Target, a MIP18 family-like domain-containing protein from Chloroflexota: MSEQLTPATCRDYLRAVIDPEIYQNIVDLGLVYGIEVQPDNAVDVTMTFTTPHCPLGPQIIEDVERVLAGHGAGAVRVHIVWEPMWTPDAMTDDLKRELGILPGEEEEQEPELEIELPPPAPKKKGLLGRIFGR

Starting minibinder: SPSEDKELFYRLVIIYEHLFFFFMENGDDEGVEEVLLELIEVLREMLEEVEDDPEMRRLVRNQIRIMRLMLRVLRRRRRRRRR

Structure prediction before any mutation:
């Protein structure tokens, strides 16, 4: 019938949970830091988000709870942590290749320095400045 | 001050994420792309202002990497739709 709940089967089930910013599952993104299955079939999931204060964070948590409950979990407890900080390096190699991310593209200072265009004169009033009226 | 920089960083990220989802929900791919490009530019400017704060530089650099990833995903999805 349903598979026995273990950390490994729970991790496989969580591939159904999609991050709404990157459109990839939370497991292949490397967002799931740990899973513990308790004797009473309660499941503790330790995970993070790609960005701080994600507005759809509660939706992702609900998706985690729904997916695991649908596979026979009892109580599902989601623990959001911010250490270690998530970076794109946490994605699986296969996902990085699918997205066209090469080793080294994770470095900030690479190509945005290829050509320094003449300074954009109005950059002191970026989108932030327009929003806040500065 | 370091605490004001951190507060500004998080407020910027939150605002731009709400704008991102607003344009996404309305199917406005051009708006989404502009939001991502604008945040990248703002974060690059912030990076220059936090030269002496290694932790803030780490946060800002990582956010730029994430925004560039999202931009890459958007552009790949737009090309696939246009075919």
């Amino acid at each position: 019938m349903s598979e026995q709940l273990t950390p490994a089967t729970c991790r496989d089930y969580l591939r159904a949970v999609i991050d709404p910013e990157i459109y990839q599952n939370i497991v292949d993104l490397g967002l799931v830091y740990g899973i513990e299955v308790q004797p009473d079939n309660a499941v503790d999931v330790t995970m993070t988000f790609t960005t701080p204060h994600c507005p759809l964070g509660p939706q992702i948590i609900e998706d985690v709870e729904r997916v695991l409950a649908g596979h026979g979990a009892g109580a599902v407890r989601v623990h959001i942590v911010w250490e270690p900080m998530w970076t794109p390096d946490a994605m699986t190699d296969d996902l990085k290749r699918e997205l066209g991310i090469l080793p080294g593209e994770e470095e900030e200072q690479e190509p945005e320095l290829e050509i320094e265009l003449p300074p954009p004169a109005p950059k002191k009033k970026g989108l932030l400045g327009r929003i806040f009226g500065r | 001050s370091p605490s004001e920089d951190k507060e500004l960083f998080y407020r910027l990220v939150i605002i731009y994420e709400h704008l991102f989802f607003f344009f996404m929900e309305n199917g406005d791919d051009e708006g989404v792309e502009e939001v991502l490009l604008e945040l990248i530019e703002v974060l690059r400017e912030m990076l220059e202002e936090v030269e002496d704060d290694p932790e803030m530089r780490r946060l800002v650099r990582n956010q730029i990497r994430i925004m560039r990833l999202m931009l890459r995903v958007l552009r790949r999805r737009r090309r696939r739709r246009r075919r």

Every structure and every effect on binding described here came from computation, not experiment.

The Y16E+E17R mutant was predicted to lose affinity relative to the starting binder, which remained the template. In helix 1, Arg17 turned a like-charge approach to target Glu21 into a salt bridge and kept the hydrogen bond to target Thr51. However, Glu16 brought a new negative charge near Glu21 and the pose shifted, possibly cancelling any benefit.

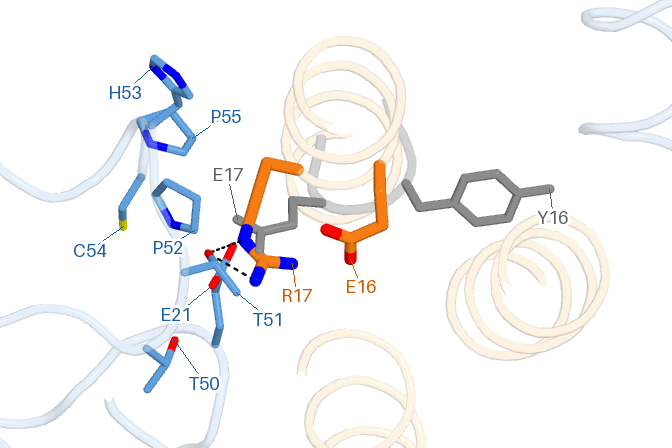
Y16E+E17R near target Glu21, Thr51 and Pro55, with old side chains gray, new ones orange and target residues blue. Here and below, any dashes link polar atoms that lie close in one sampled model; some don't hold up in repeat predictions, and the text doesn't count them.

Predicted affinity after Y10F+I15K was about unchanged, and the template stayed. In helix 1, Phe10 lay against target Pro52 and His53 as tyrosine had, suggesting that the hydroxyl was dispensable. Lys15 gave up isoleucine's contact with target Phe132 at no evident cost.

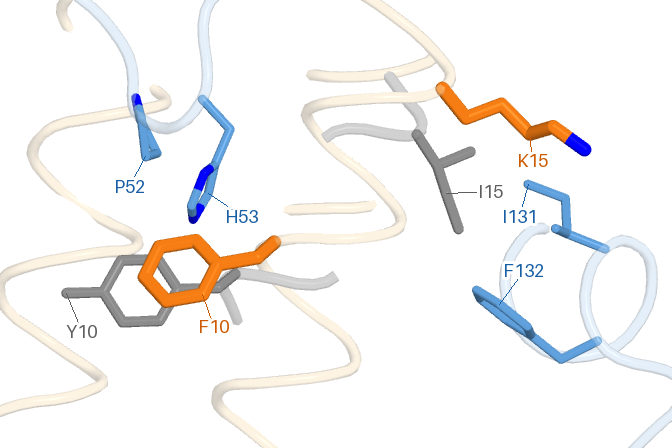
Y10F+I15K with target Pro52, His53 and Phe132.

F21L+I66V came out ahead in predicted binding and became the template. Leu21 in helix 1 kept target Pro55 and Leu56 but released Pro20 and Glu21, while Val66 in helix 3 kept target Trp86 but released Thr51. Smaller hydrophobic side chains may have fitted more comfortably, although the lost contacts alone did not explain the gain.

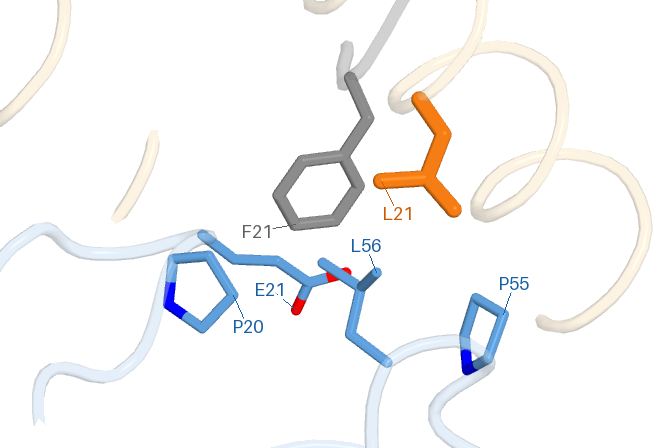
F21L with target Pro20, Glu21, Pro55 and Leu56.

Modelling placed F9L+R58V below the template. Arg58 in helix 3 had rested against target Met85, which the shorter valine scarcely reached. In helix 1, Leu9 lost phenylalanine's faint contact with target Pro52. Either loss could have contributed.

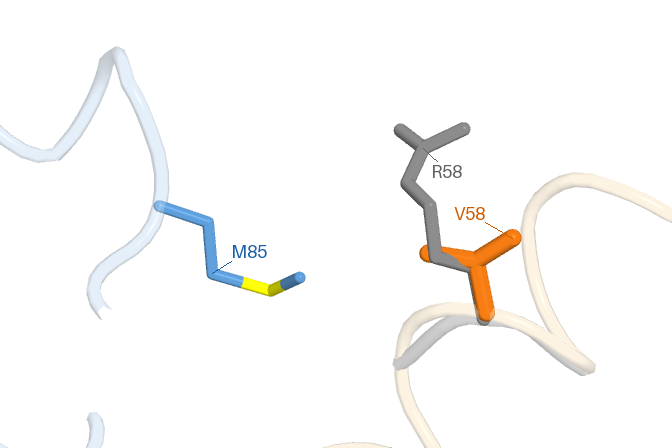
R58V beside target Met85, with the old binder overlaid on the new pose.

The M24I+R65L mutant was expected to bind far more weakly. Leu65 in helix 3 still met target Pro88 but could not reproduce arginine's salt bridge with Asp89. Position 24 in helix 1 made only glancing contacts before and after. The lost bridge was the most visible change, but was not tested alone.

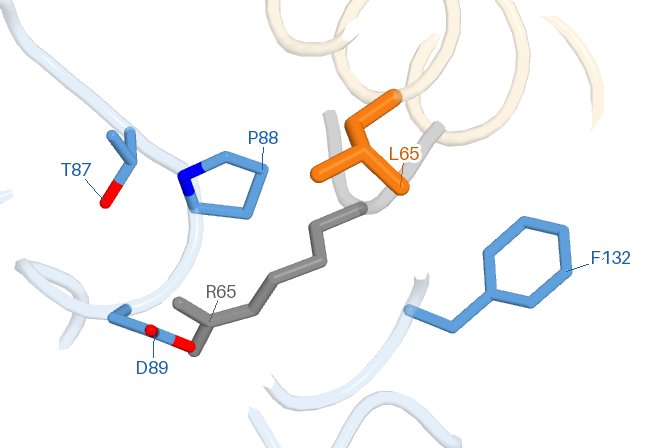
R65L near target Thr87, Pro88 and Asp89.

Computed affinity fell after Y16E+E17A. Ala17 removed one negative charge near target Glu21 but sacrificed the hydrogen bond to Thr51. Glu16 again placed an acid near Glu21, and gave up tyrosine's contact with target Leu128. Both mutants carrying Y16E had fared worse, consistent with charge repulsion.

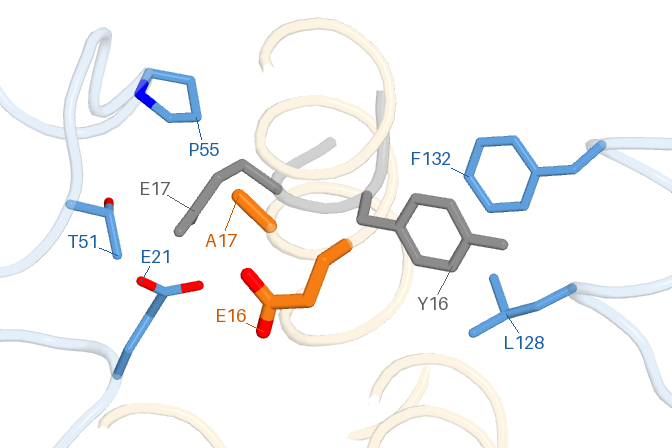
Y16E+E17A with target Glu21, Thr51, Pro55 and Leu128.

E34D+E38D made little difference to predicted binding and was not kept. Both replacements shortened acidic side chains in helix 2. Position 34 had no stable target contact either way, and Asp38 lost glutamate's contacts with target Gly126 and Leu128, which apparently mattered little.

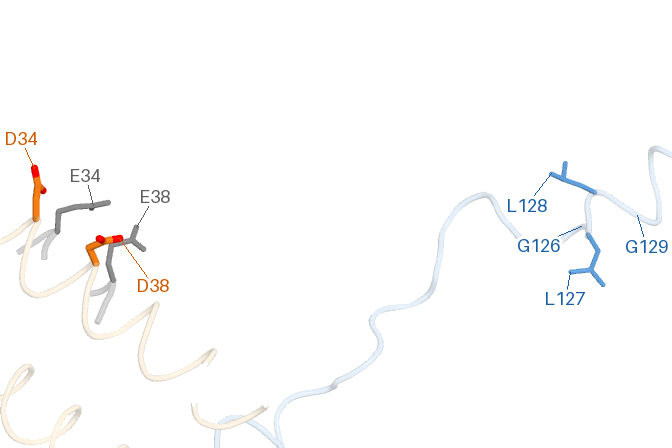
E34D+E38D near target Gly126 and Leu128.

Y10K+R76T ranked below the template in predicted affinity. Lys10 reached target His53 but not Pro52, a residue well suited to packing against an aromatic ring. In helix 3, the short Thr76 lost both arginine's hydrogen bond to the target Glu98 backbone and its contact with Leu99. The pose also moved.

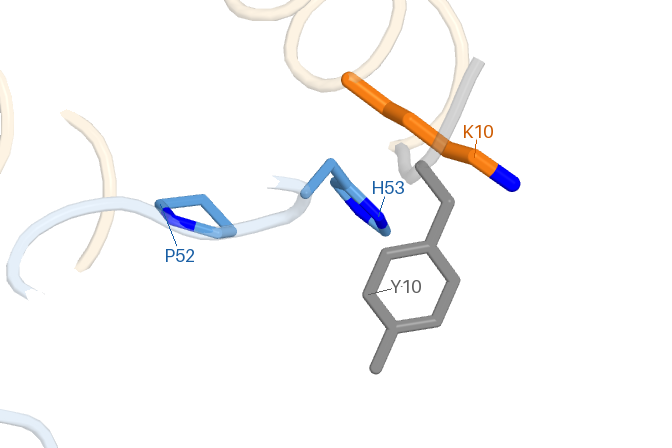
Y10K with target Pro52 and His53.

The F23I+R72T mutant was predicted to lose affinity. Position 23 in helix 1 had no stable target contact, whereas Arg72 in helix 3 had hydrogen-bonded to the backbone of target Leu99 and Gly100 and lain against Leu99 and Ile101. Threonine only grazed Leu99, so lost reach was the likelier cause.

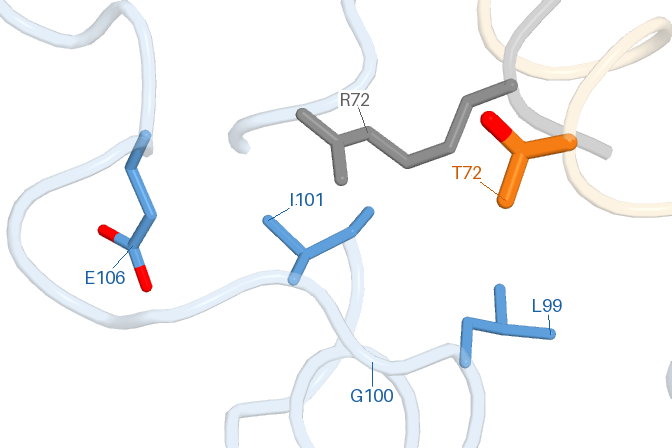
R72T with target Leu99, Gly100 and Ile101.

Predicted affinity improved after F23K+M70R, and this mutant became the template. Met70 in helix 3 had simply rested against target Glu21; arginine kept that contact, added a salt bridge to it and reached Ile22. This charge pairing plausibly helped, although the pose shifted and Lys23, which made no stable target contact, could have contributed indirectly.

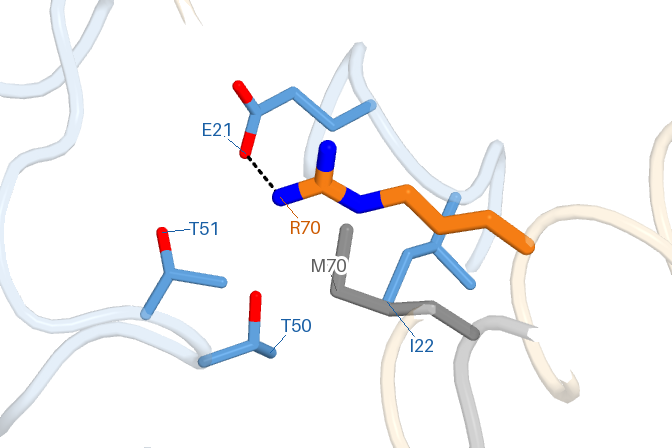
M70R with target Glu21 and Ile22.

L69A+V73I weakened the modelled binding. In helix 3, Leu69 had touched the hydrophobic target residues Ile22 and Met91, whereas alanine met only Pro88. Ile73 kept target Ile22 and Leu99 but exchanged Tyr23 for Gln24. The pose shifted and binder Arg70 also lost Ile22, suggesting poorer coverage of this patch.

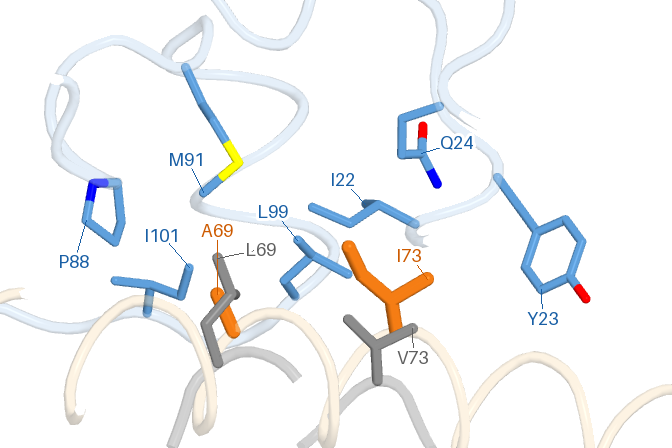
L69A+V73I among target Ile22, Tyr23, Met91 and Leu99.

The calculation put F9H+Q63I behind the template. Position 9 had no stable target contact before or after, and Ile63 in helix 3 lost glutamine's light touch on target Thr51 and Pro52. The damage may have been indirect: in the shifted pose, binder Tyr10 and Val13 left Pro52, and Glu17 lost its hydrogen bond to Thr51.

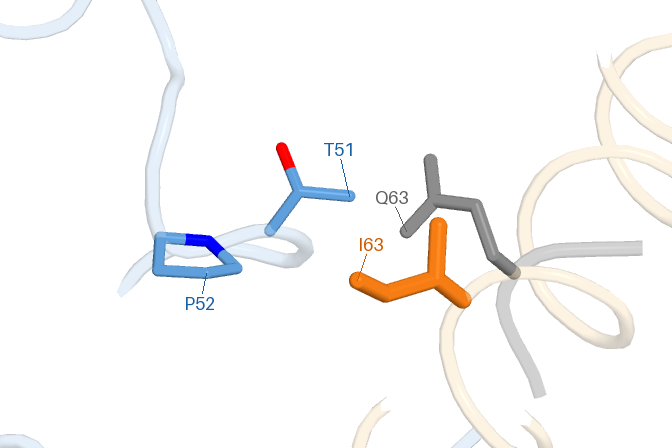
Q63I near target Thr51 and Pro52.

The L8F+L69T mutant roughly kept its predicted affinity, leaving the template in place. Phe8 in helix 1 lost leucine's contact with target Phe132. In a shifted pose, Thr69 retained target Ile22 and Met91 and added Ile101, suggesting that a smaller side chain could serve here if it still reached the patch.

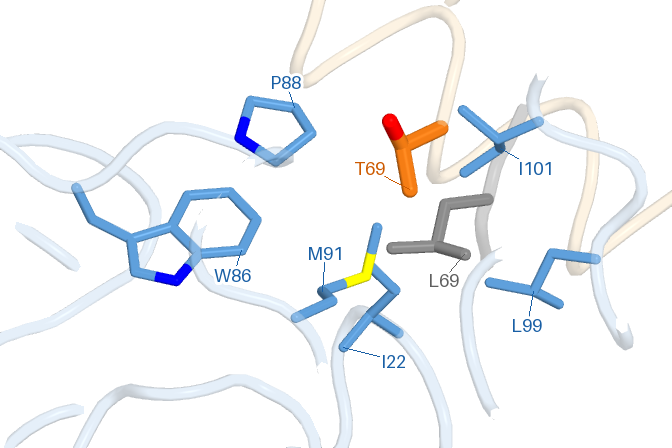
L69T among target Ile22, Met91 and Ile101.

Expected affinity was reduced after F9H+L36Y. His9 again made no stable contact, and Tyr36 in helix 2 only brushed target Glu21. Elsewhere, binder Val13, Phe20 and Met24 lost their contacts, despite gains around target Leu127 and Arg130. Every mutant replacing Phe9 had fared worse, hinting at a role that direct contacts did not reveal.

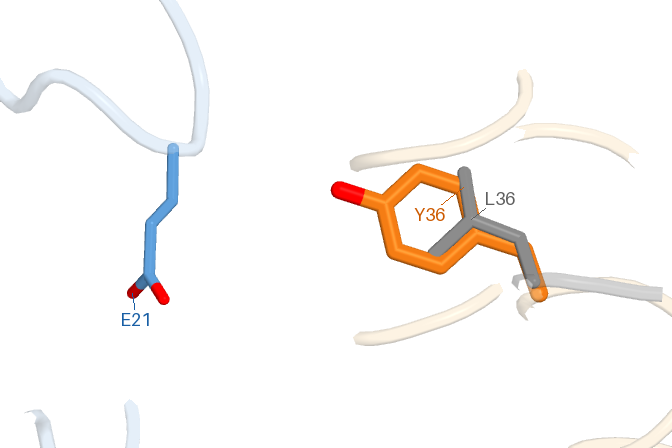
L36Y near target Glu21.

Y16A+Q63I left predicted binding about the same and was set aside. Ala16 lost only a marginal contact with target Ile131, and Ile63 settled against target Thr51 as the pose moved. Tolerance of Q63I here pointed toward F9H in their earlier pairing.

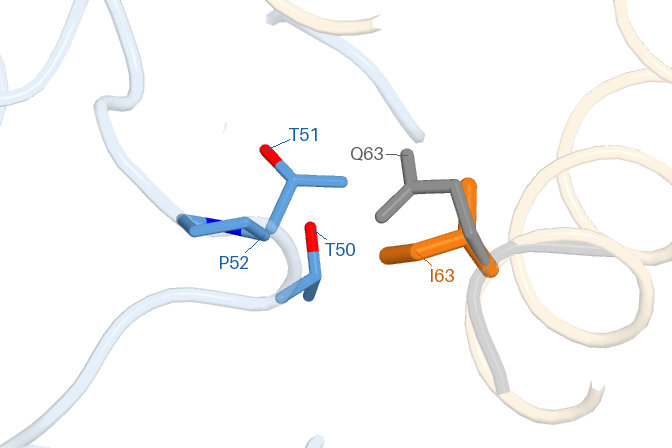
Q63I near target Thr50, Thr51 and Pro52, with the old binder overlaid on the new pose.

Modelling placed Y10I+E17R far below the template. Arg17 again formed a salt bridge with target Glu21 and kept the Thr51 hydrogen bond, but Ile10 met target His53 instead of Pro52. The pose shifted, and binder Val13 lost Pro52 too. Losing the ring may have been costly, or Arg17 may have competed with binder Arg70 for Glu21; a new salt bridge did not guarantee a better design.

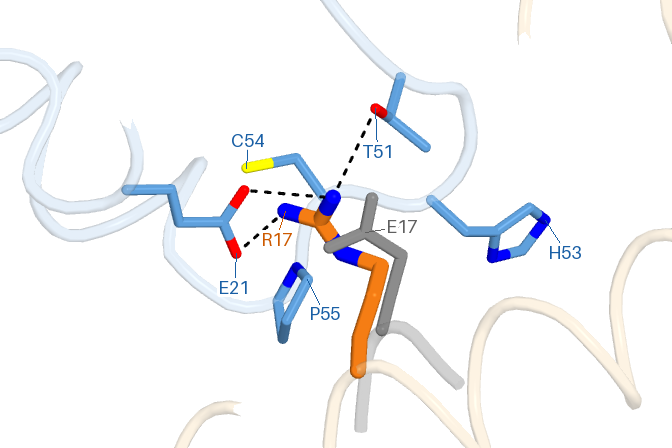
E17R with target Glu21, Thr51, Cys54 and Pro55.

The E38D+R61E mutant was predicted to hold its affinity, so the template stayed. Position 38 had no stable target contact in this template, and Arg61 in helix 3 had only skimmed target Glu112, Leu113 and Ile115. Reversing that peripheral charge removed these contacts and moved the pose, apparently harmlessly.

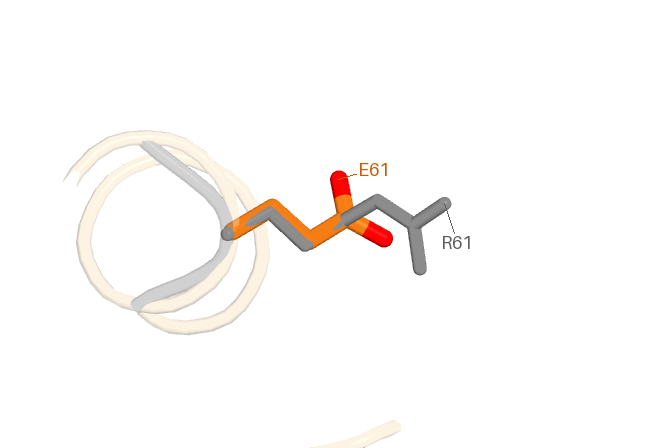
R61E, with the old binder overlaid on the new pose and no target residue close enough to draw.

Computed affinity after R57M+R65A was essentially unchanged, and neither replacement was kept. Position 57 in helix 3 made no stable target contact. Ala65 retained target Pro88 in a shifted pose but lost the salt bridges to Asp89 and Glu106. Those bridges thus seemed dispensable in this template, cautioning against blaming the large M24I+R65L drop on charge alone.

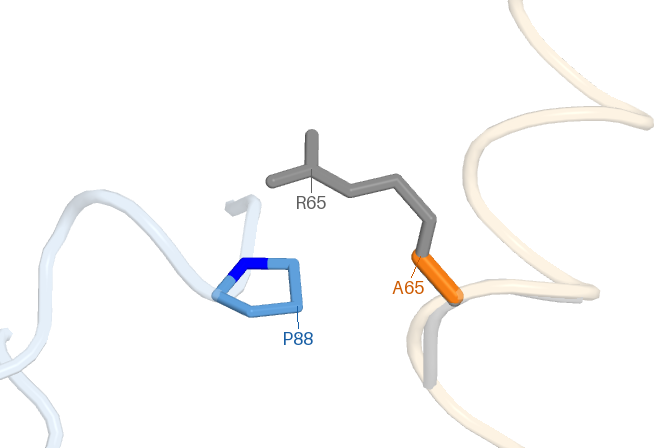
R65A beside target Pro88, with the old binder overlaid on the new pose.

Y16F+R83Q showed no clear change in predicted binding and was not adopted. Phe16 lost tyrosine's faint contact with target Ile131, and position 83, at the binder's C-terminus, had no stable contact either way. Neutral replacements at 16 appeared better tolerated than glutamate.

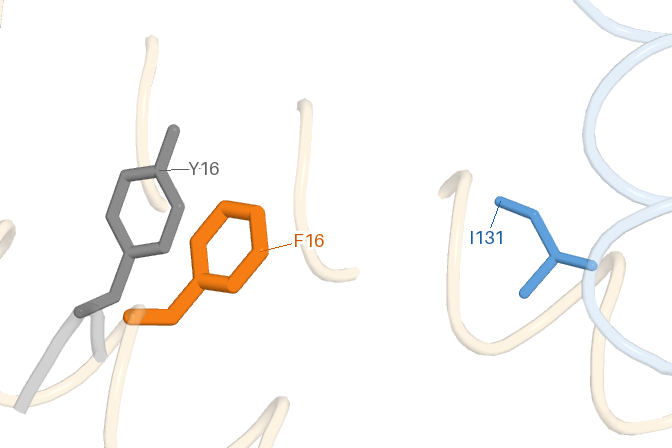
Y16F near target Ile131.

The best design carried F21L+I66V+F23K+M70R and was predicted to bind better than the start, with a confidently modelled interface: SPSEDKELFYRLVIIYEHLFLFKMENGDDEGVEEVLLELIEVLREMLEEVEDDPEMRRLVRNQIRVMRLRLRVLRRRRRRRRR

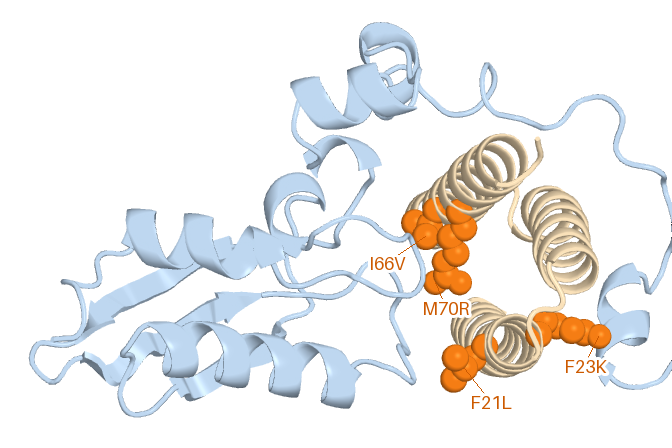
The final complex, with the target pale blue, the binder pale orange and side chains differing from the start as orange spheres.

The predictions favored an interface carried by binder helices 1 and 3, although paired replacements left individual contributions uncertain. In helix 1, they favored an aromatic ring at 10 against target Pro52, Glu17 hydrogen-bonded to Thr51, and leucine at 21 against Pro55 and Leu56. In helix 3, they favored valine at 66 against target Trp86, side chains at 69 and 73 that covered Ile22, Met91 and Leu99, and arginine at 70 paired with Glu21. Long arginines at 72 and 76, reaching Leu99 and the nearby target backbone, also appeared worth keeping.

Mutants were predicted to bind less well when they placed an acid at binder position 16, replaced Phe9 or Glu17, removed the ring at 10, cut 69 down to alanine, or shortened Arg58, Arg72 or Arg76. M24I+R65L was also strongly disfavored, while the replacements tried at 8, 15, 34, 38, 57, 61 and 83 appeared to matter little.